# Working one face of an AraC family regulator, one substitution at a time

The target is an AraC family transcriptional regulator from Chryseobacterium, and the chain used here may be only one domain of it. Proteins of this family typically grip DNA through helix-turn-helix motifs. Every structure and every verdict on binding below comes out of a prediction; nothing was measured at the bench.

Target sequence: MDAHLHIDHKNDPKEHLESVSLVNRFTVILQRDYKTEKKVSHYADQLRVSSRKLTDMTEFVYGKSAKQMIIEKVTFECEKAIKFSSKTLSEIAFDLGFKDEGNFSNFVKKHSGKKPSDMREIAGKI

The binder is an 89-residue helical minibinder.

Starting design: MKSRIEELKEFFVWLLREKPEELLEAFRAFNRKRPIQYDSSFVVIAMIAYALAGKKLSDEAVEAAWEELKGNPDLMEMMEELFEEYRRR

This is the structural model for those sequences.
């Protein structure tokens, strides 16, 4: 009976365990779905919580919103594919679930600070 | 004489058992500065949560958390930075 102690939700030890459990499940689903699902709402729905609750929990554990974590995962995979695969930029965009190469380029430039073509040219000069 | 790795392990174990809130804060601060591979810190995060909940951590669980941390270069860097910060206190 969780009510046998004085109830103070701020100090409830179960909140810490629930936050970590939820966030660990989030990262598993993110690894599975990041290519096709880039919206926080998808992950929150899978976890059966609100997007607000998911972000509160990721902020508690990682100090980052769920959206930031999704963007970081997608950005990392984009950079890896650009730098270390032989696929065309159009193929990478398709594989990572972008509408087209333009959408992919805009995303990468926004979140990495460089165009995909520039990243690939620099990586090739080693 | 203790190796640096042995020193870091003892420091990690002490933080986890005695100062888990500081370990969590270091984890948050480190993650704000850097992208990290989130799927390679499950055991460490779970043990921090257990410690914060006041649960006694078995030696086996602490060892598993250490092994995960040791195999994660980002988490090892976090521990190095925190260790050096503590030495300046």
């Amino acid at each position: 009976m969780d009510a046998h102690l004085h109830i103070d939700h701020k100090n409830d030890p179960k909140e810490h365990l629930e936050s970590v459990s939820l966030v660990n499940r989030f990262t598993v689903i993110l690894q599975r779905d990041y290519k096709t699902e880039k919206k926080v709402s998808h992950y929150a729905d899978q976890l059966r919580v609100s997007s607000r609750k998911l972000t509160d929990m990721t902020e508690f554990v990682y100090g980052k919103s769920a959206k930031q974590m999704i963007i970081e995962k997608v950005t990392f995979e984009c950079e890896k594919a650009i730098k270390f695969s032989s696929k065309t930029l159009s193929e990478i965009a398709f594989d990572l679930g972008f509408k087209d190469e333009g959408n992919f380029s805009n995303f990468v430039k926004k979140h990495s600070g460089k165009k995909p073509s520039d990243m690939r040219e620099i990586a090739g000069k080693i | 004489m203790k190796s640096r790795i042995e020193e870091l392990k003892e420091f990690f174990v002490w933080l986890l058992r005695e100062k888990p809130e500081e370990l969590l804060e270091a984890f948050r601060a480190f993650n704000r500065k850097r992208p990290i591979q989130y799927d390679s810190s499950f055991v460490v995060i779970a043990m921090i949560a257990y410690a914060l909940a006041g649960k006694k951590l078995s030696d086996e669980a602490v060892e598993a958390a250490w092994e995960e941390l040791k195999g994660n270069p980002d988490l090892m860097e976090m521990m190095e930075e925190l260790f050096e910060e503590y030495r300046r206190r």

In the starting model, two binder helices and the loop between them do the work. On helix 2, Phe27 packs against the target's Val61 and Tyr62, while the side chain of Arg28 hydrogen-bonds to the backbone of the target's Phe60. On helix 3, Tyr38 reaches the target's Thr27, Tyr62, Met69 and Glu72, Ser41 hydrogen-bonds to the target's Tyr62, and Ile45 sits on the target's Val20, Val61 and Tyr62. Further along, Ala49 and Ala53 lie against the target's Leu17. The patch is mostly greasy, with charged residues at its edges.

Each step below tests one or more substitutions against the template, meaning the best design so far. A substitution is carried forward only if the prediction improves.

## p.Glu81Ile

What happens when a charged residue far from the interface turns greasy? Glu81 is on helix 5 of the binder and has no lasting contact with the target.

The variant is expected to be a weaker binder than the template, which stays unchanged. The model no longer places the complex with confidence, so no new contacts can be read. The old contacts don't explain the drop, since Glu81 had none to lose.

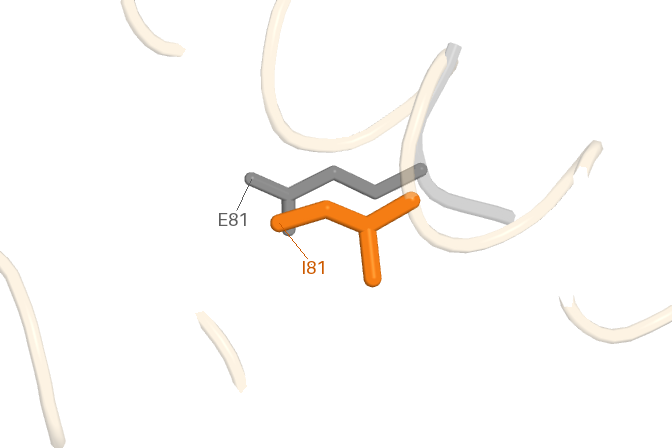
Close-up of p.Glu81Ile, with the old side chain in gray and the new one in orange; no target residue (these would be blue) is close enough to be drawn. Throughout, dashed lines are the polar contacts of just the one model drawn; only those that persist from model to model count as bonds in the text.

## p.Leu24Thr

Does Leu24, on helix 2, matter if it only grazes the target's Phe60 and Val61? Threonine is smaller and partly polar.

Computed binding goes down, and leucine stays. The variant's placement on the target is too uncertain to show what Thr24 would touch. A likely reason is that threonine offers less greasy surface beside two nonpolar target residues.

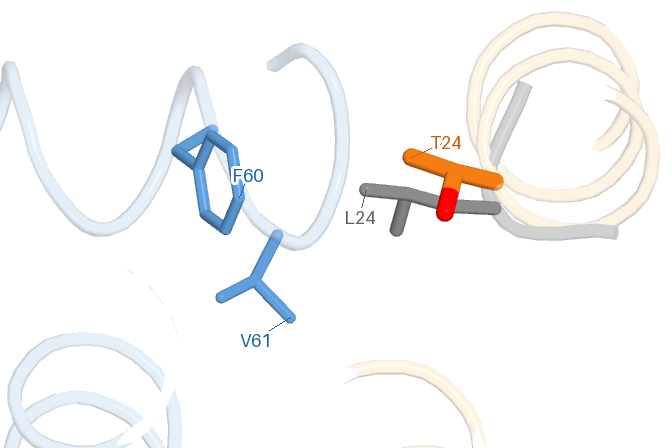
Close-up of p.Leu24Thr beside the target's Phe60 and Val61.

## p.Arg28Trp

Could a big aromatic replace Arg28? In the template, this helix 2 side chain hydrogen-bonds to the backbone of the target's Phe60 and packs on the target's Phe60 and Tyr62.

The calculation disfavors the swap, so the template keeps its arginine. The predicted complex loses its definition, and the tryptophan's contacts stay unknown. Tryptophan can stack on aromatics but lacks arginine's positive charge, which may be part of what this spot needs.

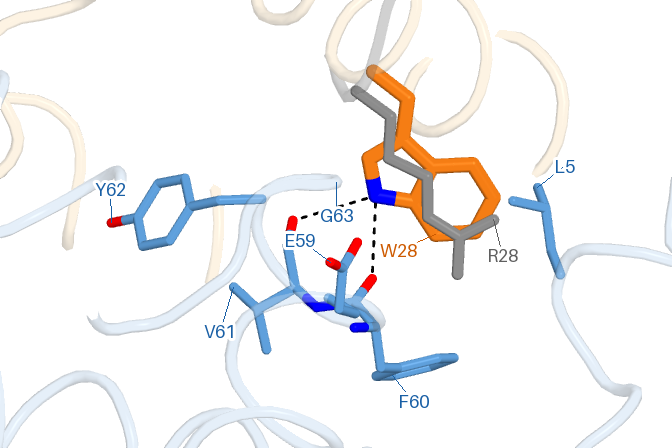
Close-up of p.Arg28Trp near the target's Leu5, Glu59, Phe60, Val61, Tyr62 and Gly63.

## p.Ala49Gly

Can a helix afford to lose one of its small contacts? Ala49, on helix 3, packs on the target's Leu17 and Val20, and glycine removes its side chain altogether.

This variant is expected to be a much stronger binder than the template, and Gly49 is carried forward. Gly49 itself hardly meets Leu17 and Val20 any more. The gains are elsewhere: binder Arg32 now packs on the target's Gly63, and binder Ile36 on the target's Tyr62 and Lys64. Perhaps the smaller residue lets the binder settle slightly differently, though the contacts alone can't prove that.

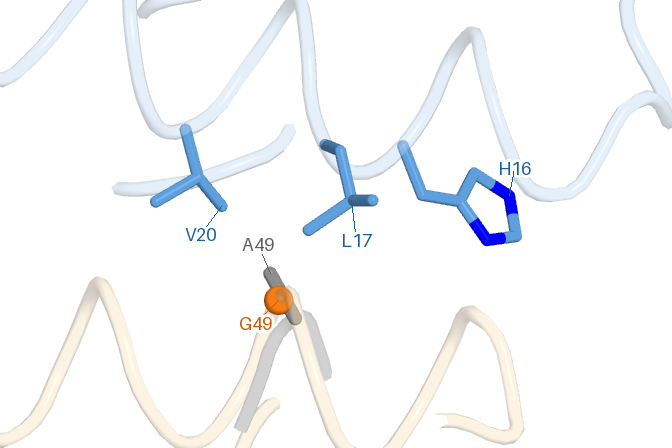
Close-up of p.Ala49Gly by the target's His16, Leu17 and Val20.

## p.Ile45Gln

How strictly does the middle of helix 3 need to be greasy? Ile45 packs on the target's Val20, Val61 and Tyr62, and glutamine is of similar length but polar.

Computed binding goes down sharply, and the template is kept. No trustworthy arrangement of the complex emerges. The likely cause is the polar amide, which is poorly suited to a pocket lined by two valines and a tyrosine.

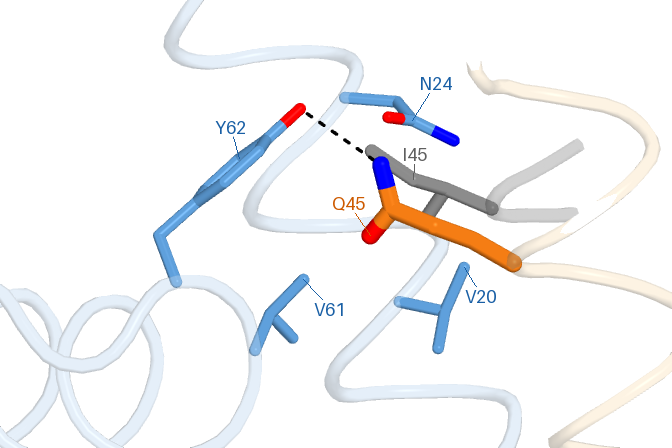
Close-up of p.Ile45Gln facing the target's Val20, Asn24, Val61 and Tyr62.

## p.Asn31Phe, p.Ile45Phe and p.Ala46Val

If position 45 wants grease, would more of it help? Here Ile45 becomes phenylalanine, its neighbor Ala46, which just brushes the target's Val20 and Asn24, becomes valine, and Asn31 on helix 2 becomes phenylalanine. Asn31 packs on the target's Tyr62, and its backbone hydrogen-bonds to the target's Lys64.

The trio is strongly disfavored by the calculation, and none of it is kept. The model can't settle on a binding arrangement. All three side chains grow, so crowding is a reasonable suspicion, but the step can't say which substitution is to blame.

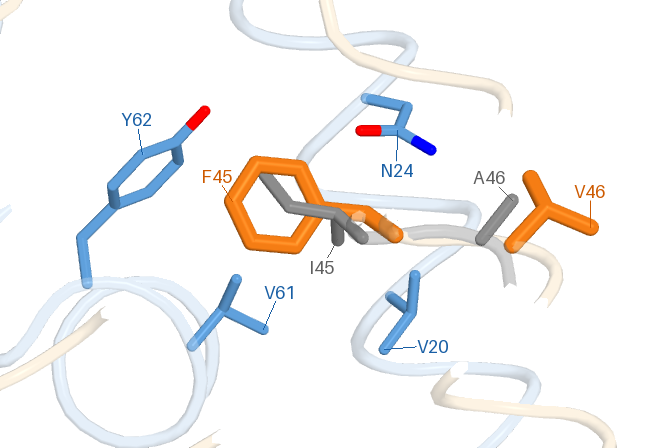
Close-up of p.Ile45Phe and p.Ala46Val with the target's Val20, Asn24, Val61 and Tyr62.

## p.Ala53Leu

Is there room for a larger side chain at the end of helix 3? Ala53 packs on the target's Pro13 and Leu17.

The leucine variant is expected to be a weaker binder, so alanine remains in the template. Leu53 does keep both contacts and adds the target's Lys14. In exchange, binder Tyr50 lets go of the target's Leu17. The added bulk may push against a snug fit, making a local gain an overall loss.

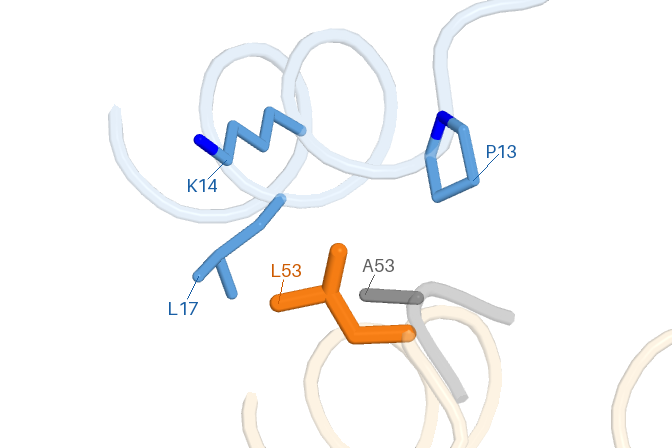
Close-up of p.Ala53Leu against the target's Pro13, Lys14 and Leu17.

## p.Ile45Tyr, p.Leu52Ser and p.Lys55Ser

Would tyrosine, both large and partly polar, do at position 45? It arrives with two serines: one replaces Leu52, which packs on the target's His16, and the other replaces Lys55, a loop residue in slight contact with the target's Leu17.

Computed binding falls a long way, and the template stands. The variant's pose is too vague to interpret. Tyrosine brings size and a hydroxyl to a greasy site, while Ser52 gives up nonpolar surface; either could contribute, and the step doesn't separate them.

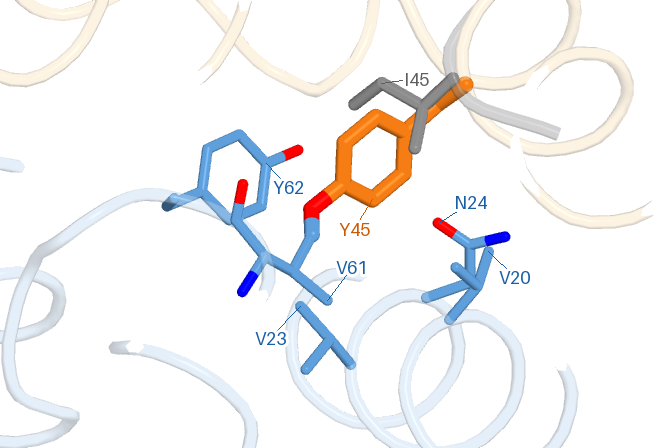
Close-up of p.Ile45Tyr near the target's Val20, Val23, Asn24, Val61 and Tyr62.

## p.Ile45Val

What about going slightly smaller at position 45 while staying greasy? Valine is isoleucine with one carbon fewer, and Ile45 still packs on the target's Val20, Val61 and Tyr62.

The calculation favors this one, and Val45 joins the template. It packs on the target's Val20, Asn24 and Val61, trading Tyr62 for Asn24, and binder Gln37 picks up the target's Phe76. Valine's compact, nonpolar side chain probably suits the space better.

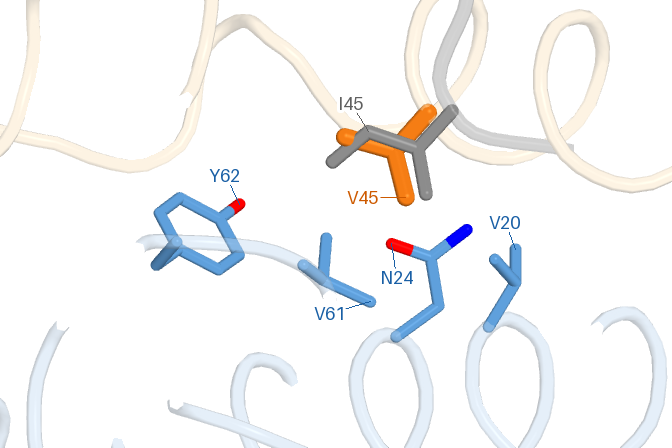
Close-up of p.Ile45Val with the target's Val20, Asn24, Val61 and Tyr62.

## p.Ser41Ile

Can packing stand in for a hydrogen bond? Ser41, on helix 3, hydrogen-bonds to the target's Tyr62, and isoleucine would offer that ring a greasy surface instead.

The variant is expected to be a far weaker binder, and serine is retained. Ile41 does pack on Tyr62, and binder Asn31 gains a side-chain hydrogen bond to that residue's backbone. However, the backbone hydrogen bond from binder Arg34 to the target's Lys64 disappears. Isoleucine's side chain can't hydrogen-bond at all, which plausibly accounts for part of the loss.

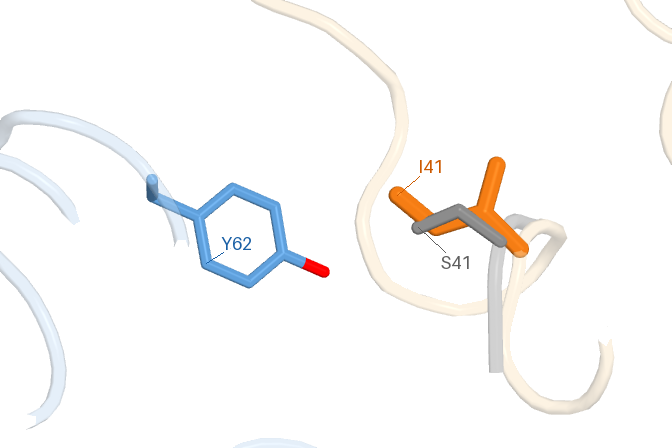
Close-up of p.Ser41Ile at the target's Tyr62.

## p.Asp39Met

Does a residue that touches nothing deserve attention? Asp39, at the start of helix 3, has no lasting target contact, and methionine swaps its negative charge for a flexible greasy chain.

Computed binding goes up, and Met39 is carried forward. It makes no steady contact of its own here. Next to it, binder Tyr38 now packs on the target's Glu72, while Gln37 loses the target's Phe76. One contact gained and one lost hardly explain the improvement.

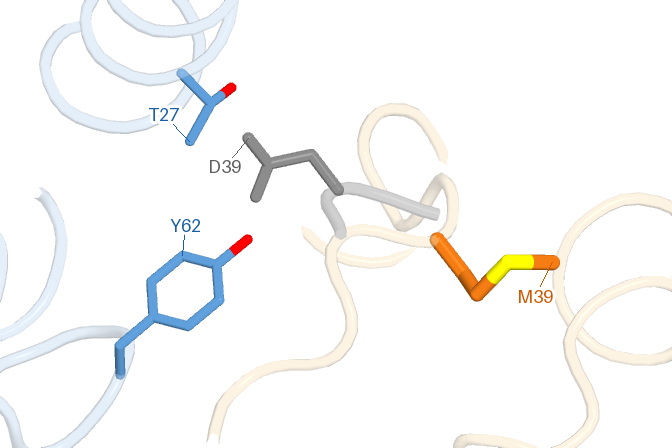
Close-up of p.Asp39Met, with the target's Thr27 and Tyr62.

## p.Tyr38Trp, p.Phe42Ala and p.Trp66Phe

Can a wider aromatic at position 38 make up for a trimmed one at 42? In the template, Tyr38 hydrogen-bonds through its side chain to the backbone of the target's Met69 and packs on Glu72 and Lys73. Phe42 packs on the target's Asn24 and Val28, with a backbone hydrogen bond to Asn24. Trp66, on helix 4, doesn't touch the target.

The calculation sees practically no difference, so the template is left as it was. Trp38 spreads over the target's Leu30, Met69, Lys73 and Phe76 but drops the hydrogen bond. Ala42 keeps only its backbone hydrogen bond. Gains and losses may cancel, though the mixture hides each one's share.

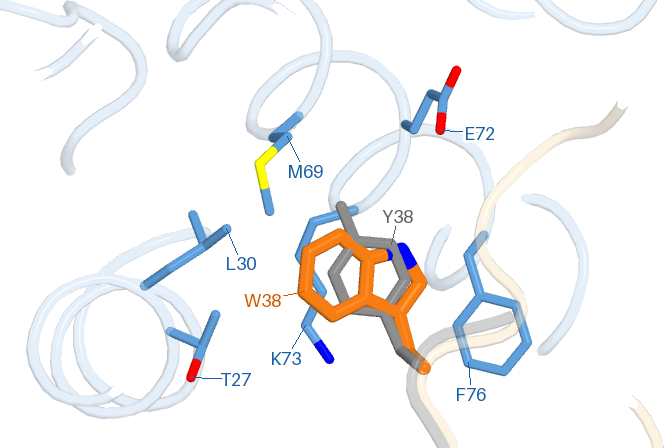
Close-up of p.Tyr38Trp among the target's Thr27, Leu30, Met69, Glu72, Lys73 and Phe76.

## p.Leu24Phe

Threonine failed to improve position 24, so would something larger and aromatic do it? Leu24 now packs on the target's Phe60 and Val61.

Phenylalanine is disfavored, and leucine stays. Phe24 touches the same two residues, and binder Tyr38 gains the target's Thr27, Tyr62 and Met69. Meanwhile, binder Arg28 loses the target's Gly63, and Ile36 loses Lys64 and Met69. The larger ring may disturb its surroundings without earning any new contact itself.

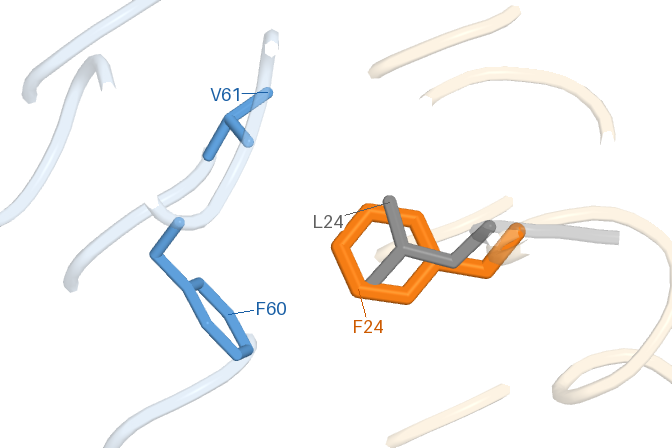
Close-up of p.Leu24Phe at the target's Phe60 and Val61.

## p.Arg28Phe, p.Val45Ala and p.Tyr50Phe

What if three interface residues are simplified together? Arg28 hydrogen-bonds to the backbone of the target's Phe60 and packs on Phe60, Val61, Tyr62 and Gly63. Val45 packs on the target's Val20, Asn24 and Val61, and Tyr50 on its Leu17.

The combination is expected to bind much more weakly, and the template is untouched. The prediction leaves the complex unresolved. Losing arginine's charge and valine's greasy bulk could both hurt, but they can't be told apart here.

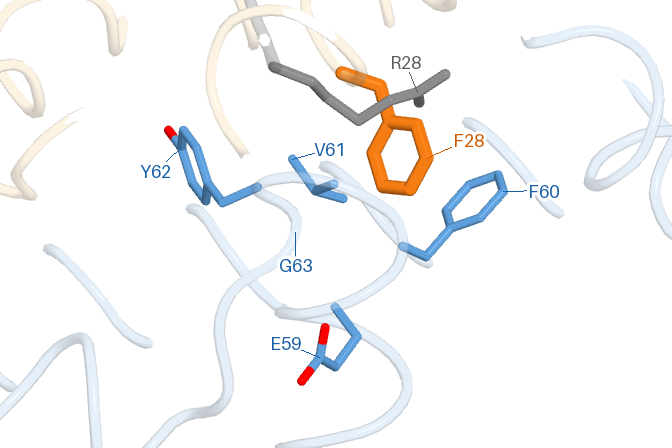
Close-up of p.Arg28Phe beside the target's Glu59, Phe60, Val61, Tyr62 and Gly63.

## p.Leu24Ala, p.Arg28Glu and p.Gly49Ile

Can helix 2 lose both its leucine and its positive charge while helix 3 regains bulk? Leu24 packs on the target's Phe60 and Val61, Arg28 holds the Phe60 backbone and packs around it, and Gly49 barely meets Leu17 and Val20.

Computed binding drops heavily, and nothing is adopted. The binder has no reliable position in the model. Each change removes something the template seems to use, and the step alone can't rank them.

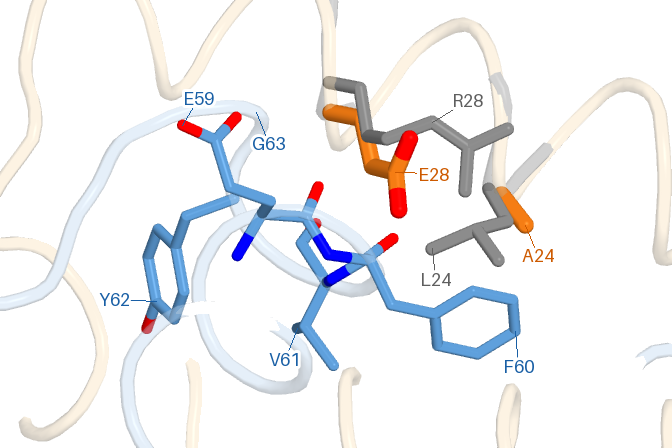
Close-up of p.Arg28Glu and p.Leu24Ala, laid onto the earlier design's pose, with the target's Glu59, Phe60, Val61, Tyr62 and Gly63.

## p.Arg28Glu

How much does the charge reversal do by itself? The template still has Arg28, with its side-chain hydrogen bond to the Phe60 backbone and its packing on the target's Phe60, Val61, Tyr62 and Gly63.

On its own, glutamate is expected to make a far weaker binder, and arginine is kept. Again the model finds no dependable arrangement. This single substitution is enough for a large predicted loss, probably because glutamate is shorter and carries the opposite charge.

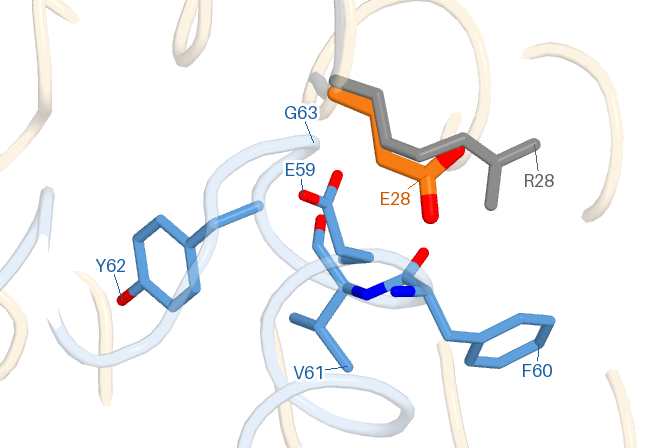
Close-up of p.Arg28Glu, laid onto the earlier design's pose, near the target's Glu59, Phe60, Val61, Tyr62 and Gly63.

## p.Lys33Arg, p.Gln37Pro and p.Tyr38Trp

Does tryptophan at 38 fare differently in other company? Lys33, on helix 2, has no steady target contact, and loop residue Gln37 only skims the target's Phe76. Tyr38 hydrogen-bonds to the Met69 backbone and packs on Glu72 and Lys73.

The calculation favors this set, and all three substitutions enter the template. The binder shifts on the target. Trp38 now packs on the target's Thr27, Leu30, Gln31, Tyr62, Met69, Glu72 and Lys73, and hydrogen-bonds to the Met69 backbone with its side chain and to Glu72 with its own backbone. Leu24 moves from the target's Phe60 and Val61 to His16 and Val20. Tryptophan's broad aromatic surface is a likely contributor, but proline and arginine came along, so the credit is shared.

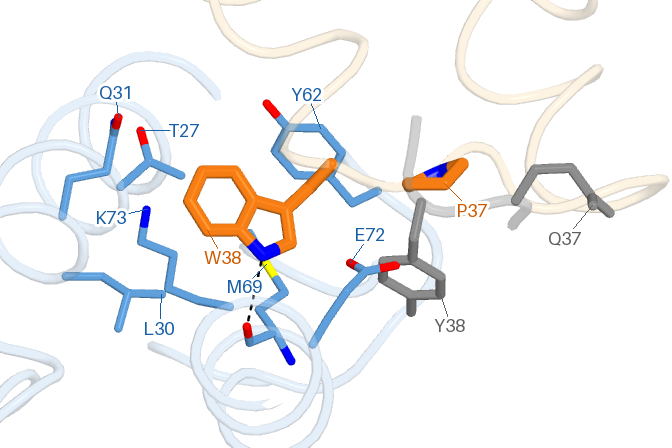
Close-up of p.Tyr38Trp and p.Gln37Pro, with the old binder laid onto the new pose, among the target's Thr27, Leu30, Gln31, Tyr62, Met69, Glu72 and Lys73.

## p.Glu21Asn, p.Glu22Asp and p.Leu24Phe

With the binder shifted, is there now space for phenylalanine at 24? Leu24 packs on the target's His16 and Val20. Glu21 hydrogen-bonds to and packs on His16, and Glu22 touches nothing on the target.

Computed binding falls steeply, and the template holds. Phe24 reaches His16, Val20, Phe60 and Val61, yet the pose moves again: Asn21 only grazes Asn11 and His16, binder Phe27 and Arg28 lose Val61, and Ile36 loses its backbone hydrogen bond to Lys64. Asparagine's shorter, uncharged side chain may explain the weakened hold on His16.

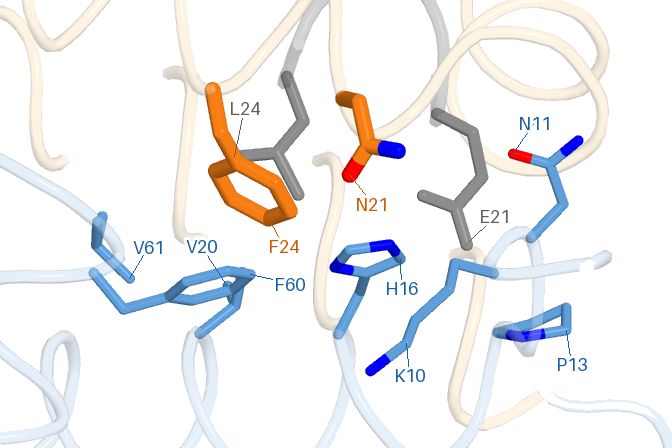
Close-up of p.Leu24Phe and p.Glu21Asn with the target's Lys10, Asn11, Pro13, His16, Val20, Phe60 and Val61.

## p.Glu21Asn, p.Leu24Phe and p.Ile48Leu

Does the same pair behave better beside a leucine at 48? Glu21 and Leu24 make the contacts just described, and Ile48, on helix 3, has no steady one.

This version too is expected to be a weaker binder, and the template keeps its residues. Asn21 holds on to His16 this time, Phe24 again covers His16, Val20, Phe60 and Val61, and Leu48 brushes Val20. Binder Glu25 and Leu52 also gain His16, while Trp38 and Phe42 lose the target's Gln31. On balance these contacts don't account for the decline.

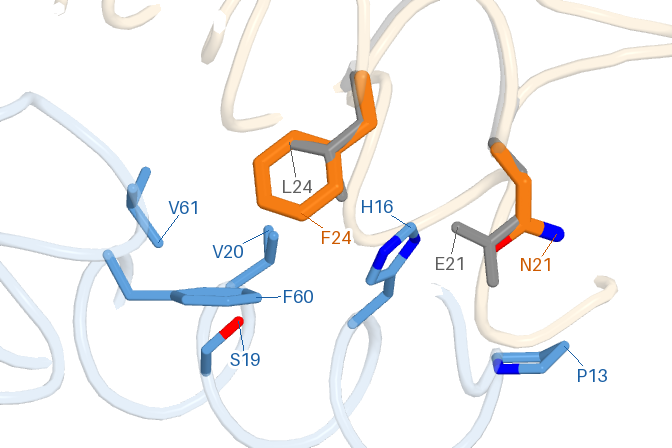
Close-up of p.Leu24Phe and p.Glu21Asn near the target's Pro13, His16, Ser19, Val20, Phe60 and Val61.

## The design that comes out on top

The best design is the template from the step that brought in Trp38 with Arg33 and Pro37. It also carries Gly49, Val45 and Met39, and it is predicted to bind far better than the starting design, with a confidently modelled interface.

Final design: MKSRIEELKEFFVWLLREKPEELLEAFRAFNRRRPIPWMSSFVVVAMIGYALAGKKLSDEAVEAAWEELKGNPDLMEMMEELFEEYRRR

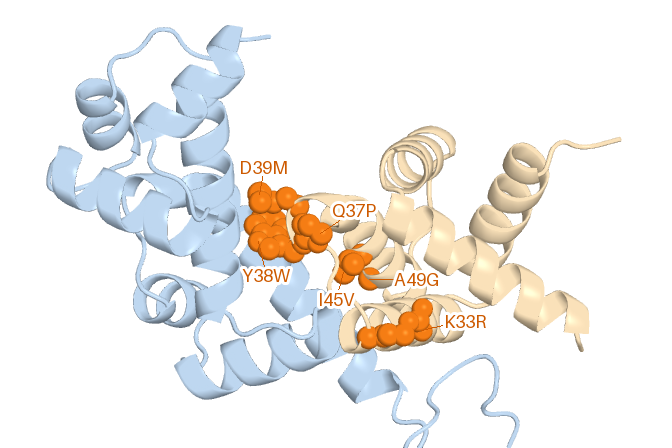
The whole final complex, with the target in pale blue, the binder in pale orange and the side chains that differ from the start as orange spheres.

## What this target wants from a binder

The predictions favor a compact, greasy helix 3. Position 45 is the clearest case: valine beats isoleucine, and glutamine alone is much worse. Phenylalanine, tyrosine and alanine also fared badly there, though always alongside other changes. Position 49 favors glycine over alanine, and position 53 prefers alanine to leucine, so bulk is best avoided at both.

Position 28 on helix 2 calls for arginine, beside the target's Phe60. Tryptophan and glutamate each lower predicted binding on their own, glutamate by a large margin. Position 24 favors leucine: threonine is too small or too polar, and phenylalanine adds contacts in some poses without ever coming out ahead.

Position 41 favored serine over isoleucine when tested, in keeping with its hydrogen bond to the target's Tyr62. At position 38, a broad aromatic suits the groove around the target's Met69, Glu72 and Lys73, but tryptophan's own share of the gain was never isolated. Methionine at 39 is favored over aspartate; in the final model it packs on the target's Glu72, Lys73 and Phe76, contacts it lacked when introduced.

Glu21 looks useful against the target's His16, but it was only ever changed together with Leu24, so that lesson stays tentative. The broader one is that a substitution can gain contacts and still lose predicted binding, so the whole interface has to be judged, not just the new side chain.